Designing a minibinder for a Bacillaceae sigma factor

The helical surface of this RNA polymerase sigma factor from Bacillaceae poses a mixed chemical problem. Aromatic rings and methionines lie close to charged and polar groups, so a partner has to cover greasy patches while accommodating neighbors that are costly to strip of water. All structures and outcomes here come from a structural model, so they are plausible predictions that no experiment has checked.

Target sequence: MDDKDLIKSAKRGDSLAFAMLFKEHYPFLVKYLIKITMNPDIAEDLAQETMMKSIEKIKLYNGKSKFSSWLITIATNLYIDNLRRKKREQNYQLQEQALRKMKWQFESRTEEWNDVMVALGMLSNEIRIPIVLKHYYGYSYEEIADMLQIALGTVKSRIHNGIQSVRKELKSDEEKQANSTKKQTRT

Starting binder: PSLESQLYAVAKFMLAHVKPGERSERMWELYQEAVATKDEEERRAKLREALRLAREGLREVEARIEAGDRSEETRERRMILKLVVRLAKKILA

The predicted pose of the binder on its target:
Amino acid sequence: MDDKDLIKSAKRGDSLAFAMLFKEHYPFLVKYLIKITMNPDIAEDLAQETMMKSIEKIKLYNGKSKFSSWLITIATNLYIDNLRRKKREQNYQLQEQALRKMKWQFESRTEEWNDVMVALGMLSNEIRIPIVLKHYYGYSYEEIADMLQIALGTVKSRIHNGIQSVRKELKSDEEKQANSTKKQTRT
Amino acid sequence: PSLESQLYAVAKFMLAHVKPGERSERMWELYQEAVATKDEEERRAKLREALRLAREGLREVEARIEAGDRSEETRERRMILKLVVRLAKKILA
């Protein structure tokens, strides 16, 4: 069944159509959420909540964007809302365990855990989210501004600052490696 | 139909696309009985038992994944069980 047909049926309350949409889009949504949260457990909880929220909001979906983009918008705003309500101390002590799960998740899906992903993980959420949307998912600055409900200039500055931070982190690592290599080859 | 009713119907249809096990069938029977039951204490008791079965199933699936099972069926089963756990907890709260 075509996505357009499934969405039409889902708007009429057809639970089978929703189930088919969930099954089709859930893996994509989890992959996205892992990148922005850097925590696979949080990512799956948000994916579940996003799918539940989409049932409430399906009549508001107007078809101007892809259904996957509409789900990403819901998911991203749920994550941002959660961050605004919660204290920083919650569950940060489990980060090492979550990172091990993340590495396994990336390797099992033939994606590589690399220095760029580590550098992205060091960014604040406000900086990481626009970068992921732009550079991994191909959204325009204007689309990101609309999705996040922030000014276009804010999107551009956050992406610029984040790219600069990633470049600085990767350059620092290269300098450390080059210095270690020079010391080893001298001896 | 309530949001909870719609969500359970979605979970039911998702489960129909994954090979059912005895635990998942019993879990679903309890949920259907709870929806039909008018007595609040009886409804809650059935949902608690369904929640217990869902958590047991989730632990088994996660153990399979940790042991290296990478099949789509196992990942889908995990997703469905997490949804059932979330729904049952929300109703019981």

The 93-residue binder meets the target mainly through helices 1 and 4. Helix 1 lies against target A19, F22 and I55, among others, while helix 4 reaches target Y26, Q48 and M52 and forms salt bridges with target K23, E44 and D45. Residues belong to the binder unless marked as the target's. Each mutant is compared with the baseline, the best design up to that point.

1. E4A/L7A/M79L scores below the starting design. On helix 1, L7 rests against target M52 and I55, while E4 has no lasting contact. On helix 4, M79 lies against target Y26 and has a backbone hydrogen bond with target Q48. The model cannot place the mutant reliably, so the cause stays open, and the baseline stands.

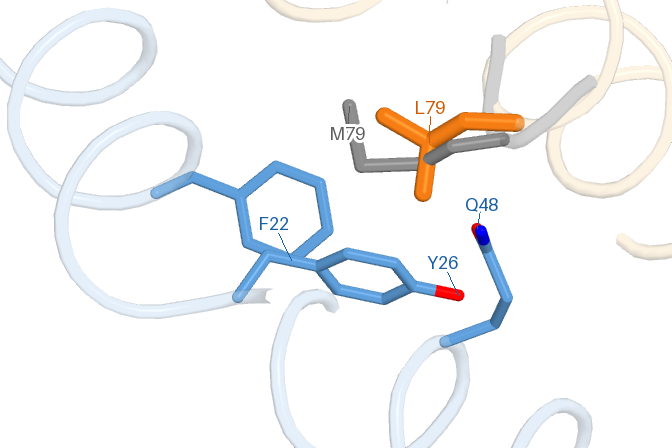
M79L beside target F22, Y26 and Q48, with the old side chain in gray, the new one in orange and target residues in blue. Dashes in these pictures mark polar contacts in a single prediction; the text counts only contacts that most of the models share.

2. F13R/H17M brings a predicted gain. On helix 1, R13 keeps the phenylalanine's contacts with target S15 and L16 and adds a hydrogen bond to that serine. H17 only grazes target L16 and K23, whereas M17 settles against target A19 and M20, plausible partners for a flexible nonpolar chain. Either swap could be responsible, and both enter the baseline.

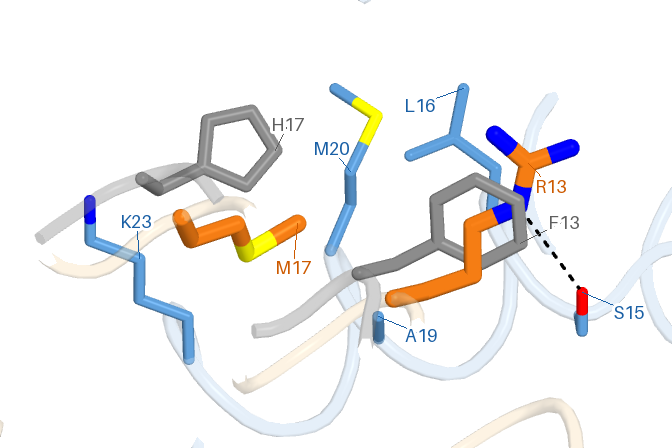
F13R/H17M with target S15, L16, A19, M20 and K23.

3. L3R/R13H/L87R is strongly disfavored by the calculation. In the baseline, L3 touches target E56, R13 hydrogen-bonds to target S15, and L87 on helix 4 meets target M52. Histidine may be too short to keep the bond, and a charge may suit the methionine poorly, but the mutant has no dependable placement in which to check either idea.

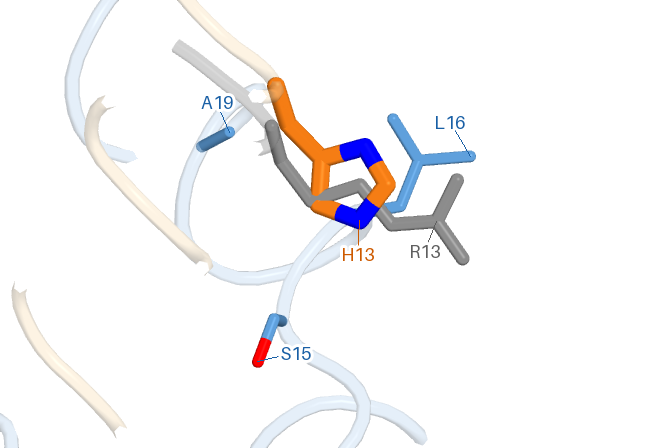
R13H near target S15, L16 and A19.

4. For Q6I/E76L/R86M/L87E, the predicted effect is strongly negative. The swaps remove the charges that pair E76 with target K23 and R86 with target D45, put an acid where L87 touches target M52, and replace Q6 beside target I55. Lost pairing and a misplaced charge are reasonable suspects, though the mutant's position on the target is uncertain.

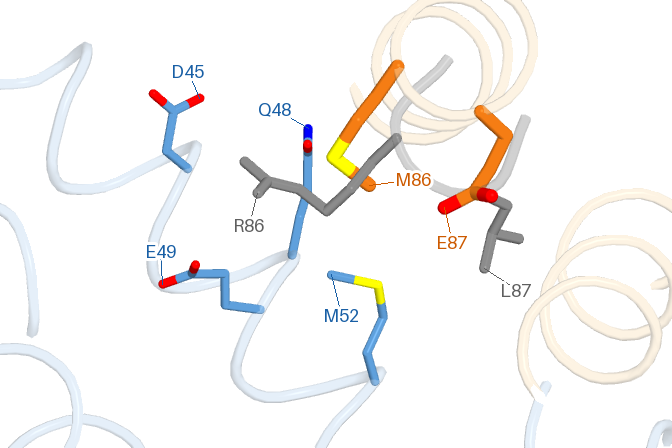
R86M/L87E with target D45, Q48, E49 and M52.

5. Q6L/R64A/R78K/M79R underperforms in silico. L6 extends the glutamine's contact with target I55 to target G13, S15 and F18, R79 keeps the methionine's partners, and position 64 stays off the interface. However, K78 lacks the arginine's salt bridge to target E44, and K82 loses its own bridge to that acid. These losses may outweigh the wider packing, and the swaps are dropped.

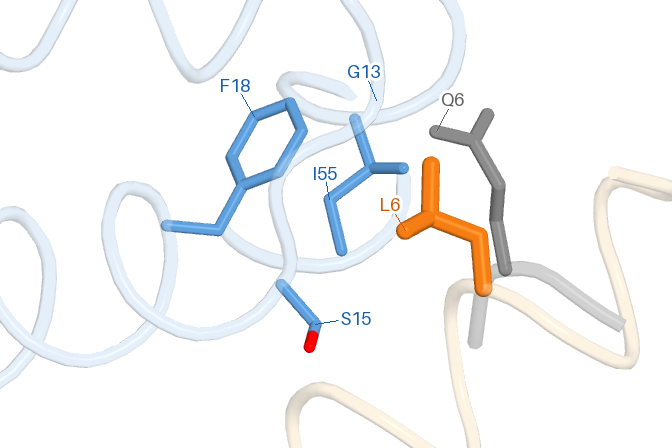
Q6L among target G13, S15, F18 and I55.

6. E73R scores above the baseline. This helix 4 position makes no stable target contact as either glutamate or arginine, although elsewhere M14 regains a contact with target F22. The charge reversal might act through longer-range electrostatics or the binder's own structure; the contacts do not settle it. R73 is carried forward.

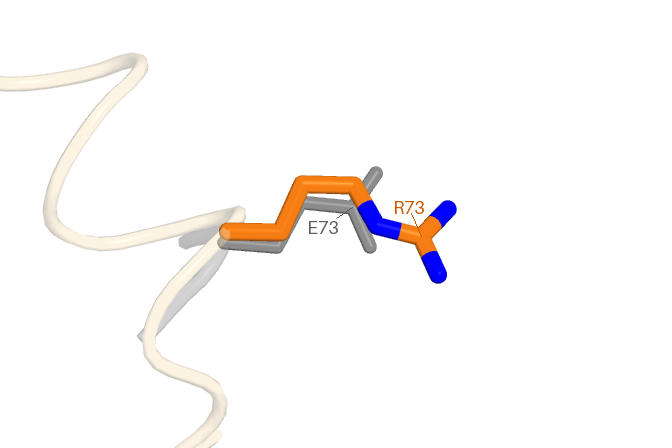
E73R, with no target residue close enough to be drawn.

7. L3P/E4A/M79L gives a large predicted loss. P3 gives up the leucine's contact with target E56, and position 4 remains uninvolved. L79 holds on to target Y26 and Q48 but leaves target K23. Farther along helix 4, L83 loses its backbone hydrogen bond with target Q48, and L87 parts from target M52. Both helices seem to loosen, with no single swap clearly to blame.

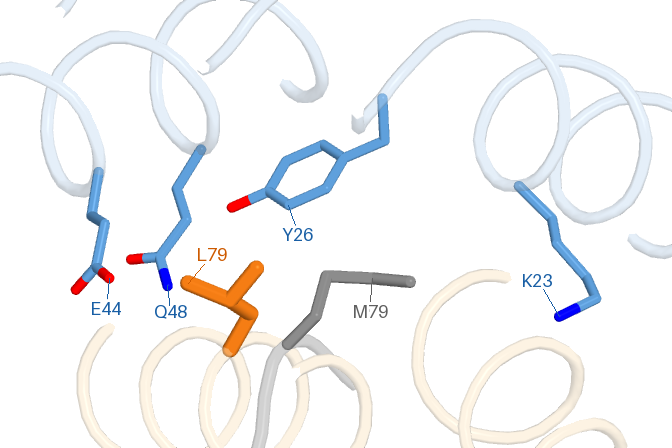
M79L with target K23, Y26, E44 and Q48.

8. M14H scores far below the baseline. M14 on helix 1 nestles against target A19 and F22, and with histidine there the model finds no convincing arrangement of the complex. Because this swap comes alone, the loss belongs to it. A rigid, polar ring probably fits that nonpolar patch less well than a pliable methionine.

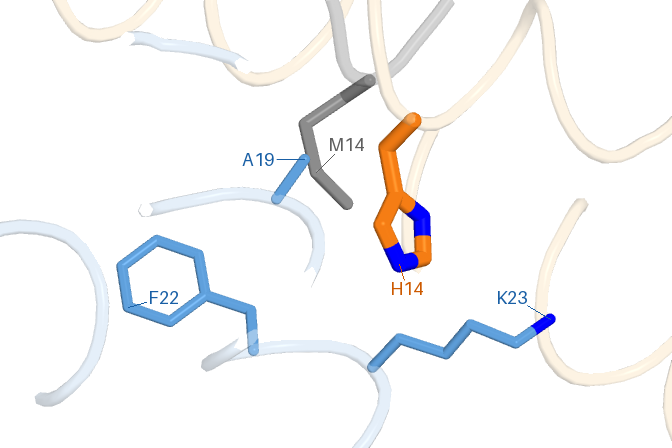
M14H next to target A19, F22 and K23.

9. The predicted effect of L7I/R86I is strongly negative. I7 touches target M52 in place of target I55. R86 lies along target D45, Q48 and M52 and pairs with the aspartate, while I86 merely brushes the latter two. L83 also loses target F22 and its backbone hydrogen bond with target Q48. A branched hydrocarbon at 86 may offer too little to these polar neighbors, though L7I could contribute.

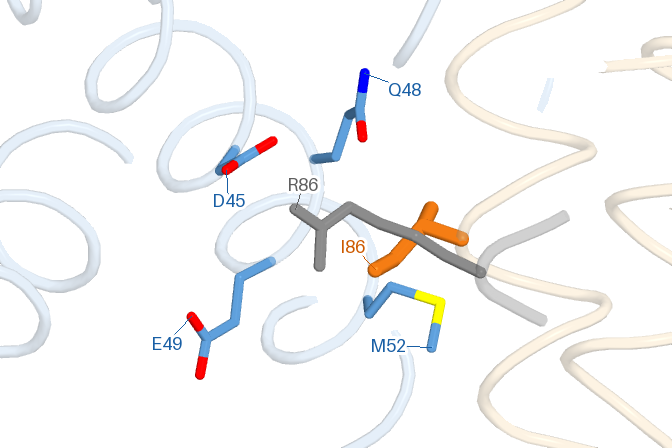
R86I beside target D45, Q48, E49 and M52.

10. V10M/R13K underperforms by a wide margin in silico. On helix 1, M10 keeps the valine's contacts with target F18, F22 and I55 and trades target S15 for target A19. K13 still touches target S15 and L16, but without the hydrogen bond. L83 loses packing against target F22 and Q48, so extra bulk at 10 may be displacing helix 4.

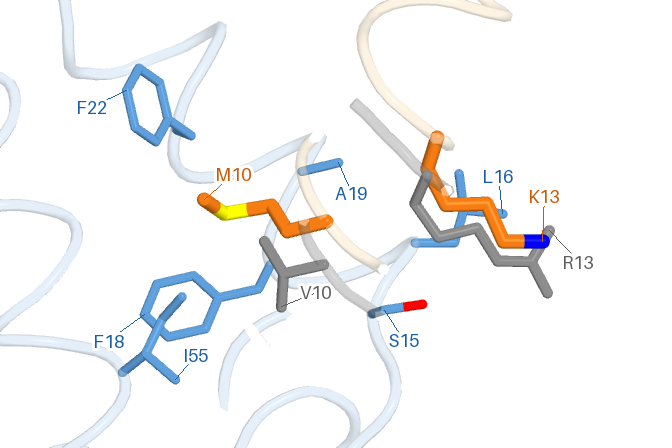
V10M/R13K with target S15, L16, F18, A19, F22 and I55.

11. Q6A/E76S/M79R/L83D is heavily disfavored by the calculation. Q6 has only a glancing contact to lose, but E76 pairs with target K23, M79 leans on target K23 and Y26, and L83 sits against target F22 and Q48. Burying an aspartate at 83 is likely to be costly, as is losing the salt bridge. With no trustworthy placement for the mutant, both remain inferences.

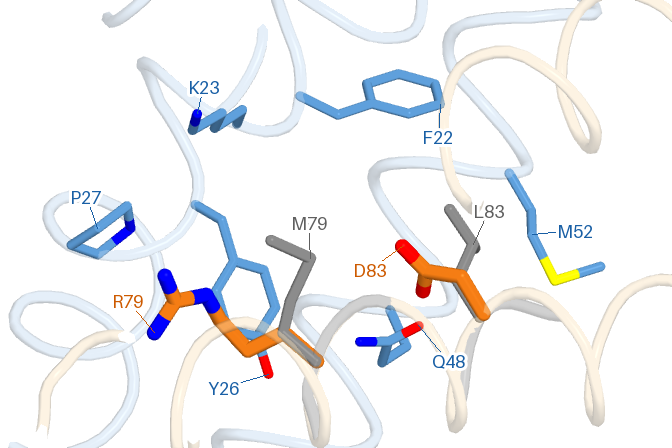
M79R/L83D laid onto the baseline's pose, with target F22, K23, Y26, P27, Q48 and M52.

12. With L3F/Q6S/K82R/L87E comes a large predicted loss. The baseline has L3 against target E56, Q6 skimming target I55, K82 bridging to target E44 and D45, and L87 against target M52. The new contacts cannot be read with confidence. Each mutant so far with a charge at 87 fares poorly, which suggests a nonpolar preference, although other swaps always accompany it.

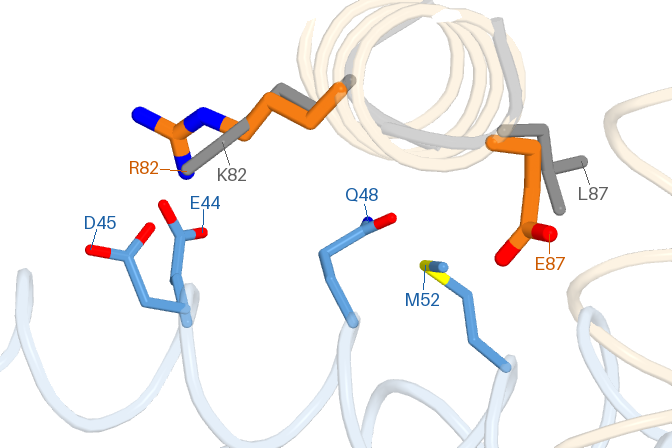
K82R/L87E laid onto the baseline's pose, with target E44, D45, Q48 and M52.

13. R13E/M17H scores far below the baseline. E13 stays against target S15 and L16 but lacks the arginine's hydrogen bond. H17 abandons the methionine's partners, target A19 and M20, for faint contact with target L16 and K23. Helix 4 also sheds contacts with target F22 and M52. This supports R13 and M17 as a pair without separating their roles.

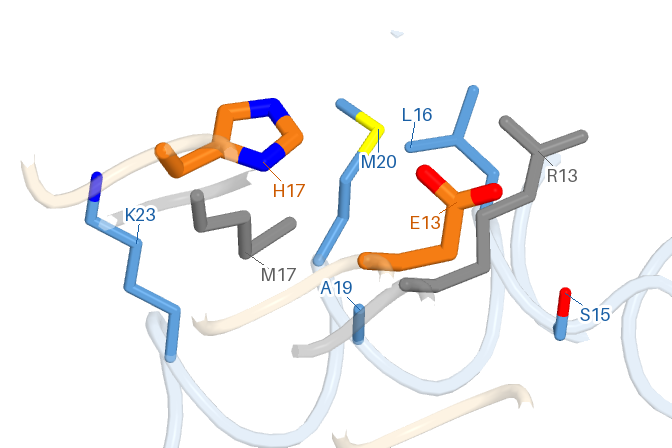
R13E/M17H near target S15, L16, A19, M20 and K23.

14. L7A/K19S/V61A/M79L is favored by the calculation, and all four swaps join the baseline. The binder shifts on the target. A7 touches target M52 where L7 met target I55, and L79 lies against target Y26, P27 and V30, giving up the methionine's links to target K23 and Q48. Positions 19, in a loop, and 61, on helix 3, stay off the interface. Leucine plausibly suits this nonpolar patch, but L7A and M79L also appear in the disfavored first mutant, so their value seems to depend on the surrounding sequence.

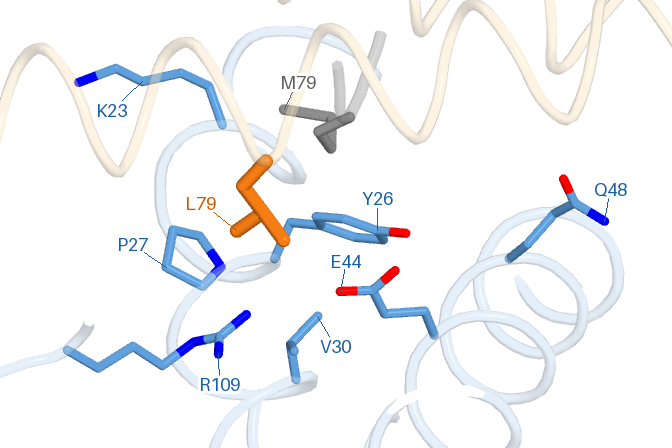
M79L with target K23, Y26, P27, V30, E44, Q48 and R109.

15. R59E leaves the prediction essentially unchanged. Neither side chain at this helix 3 position engages the target, which may be why the charge reversal is tolerated. Elsewhere, L87 and K90 pick up target M52 and K82 loses packing against target E44. The baseline keeps R59.

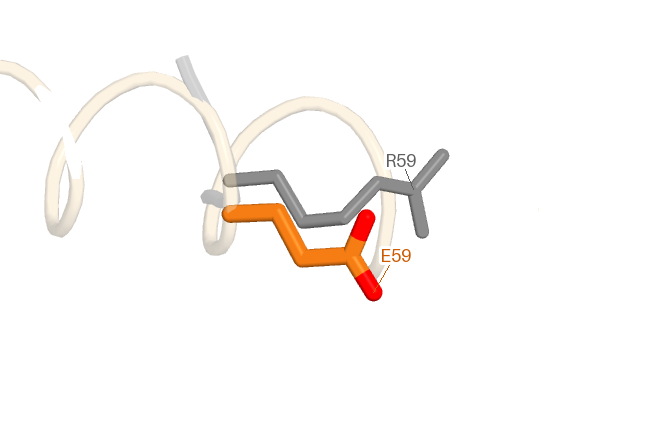
R59E, with no target residue near enough to show.

16. E4A/R64E/R86N outperforms the baseline in silico and is kept. Position 4 only skims target M52 before and after, and position 64 on helix 3 remains out of contact. N86 exchanges the arginine's salt bridges with target E44 and D45 for a hydrogen bond to target Q48, while K82 also loses its bridge to target E44. A short amide may suit the shifted binder, offering a polar bond that methionine and isoleucine cannot, though its effect is not isolated.

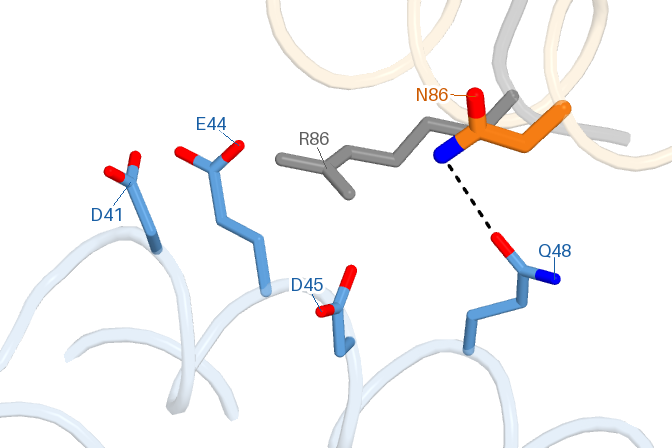
R86N beside target D41, E44, D45 and Q48.

The best design is mutant 16, which carries E4A/L7A/F13R/H17M/K19S/V61A/R64E/E73R/M79L/R86N. It scores far above the start, and its interface is modelled with confidence.

Final binder: PSLASQAYAVAKRMLAMVSPGERSERMWELYQEAVATKDEEERRAKLREALRLAREGLREAEAEIEAGDRSERTRERRLILKLVVNLAKKILA

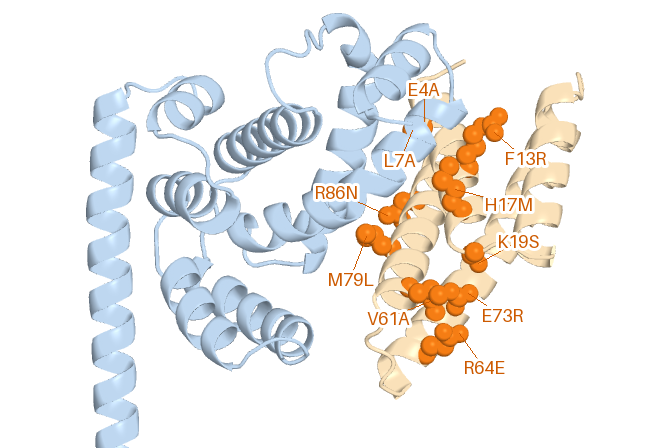
The whole final complex, with the target in pale blue, the binder in pale orange and side chains that differ from the start as orange spheres.

Against this target, the predictions favor two largely nonpolar helical faces with well-placed polar groups. On helix 1, that means a compact V10 against target F18 and M51, a flexible, nonpolar M14 against target A19, F22 and Y26, and the pairing of R13, hydrogen-bonded to target S15, with M17 over target A19 and M20. L3 covers target M52, I55 and E56.

On helix 4, they favor hydrophobic L79, I80, L83 and L87 across the surface around target Y26, V30, M51 and M52, with the amide of N86 bonded to target Q48. E76 and R78 supply opposite charges for target K23 and E44, respectively. Arginine is preferred to glutamate at 73, for reasons the contacts leave open.

The clearest thing to avoid is histidine at 14. Combined swaps also argue, less directly, against charges at 83 or 87, extra bulk at 10, nonpolar residues at 86, and replacing L3, R13 or E76. Salt bridges need judging in context, since the best design gives some up and still comes out ahead in the calculation.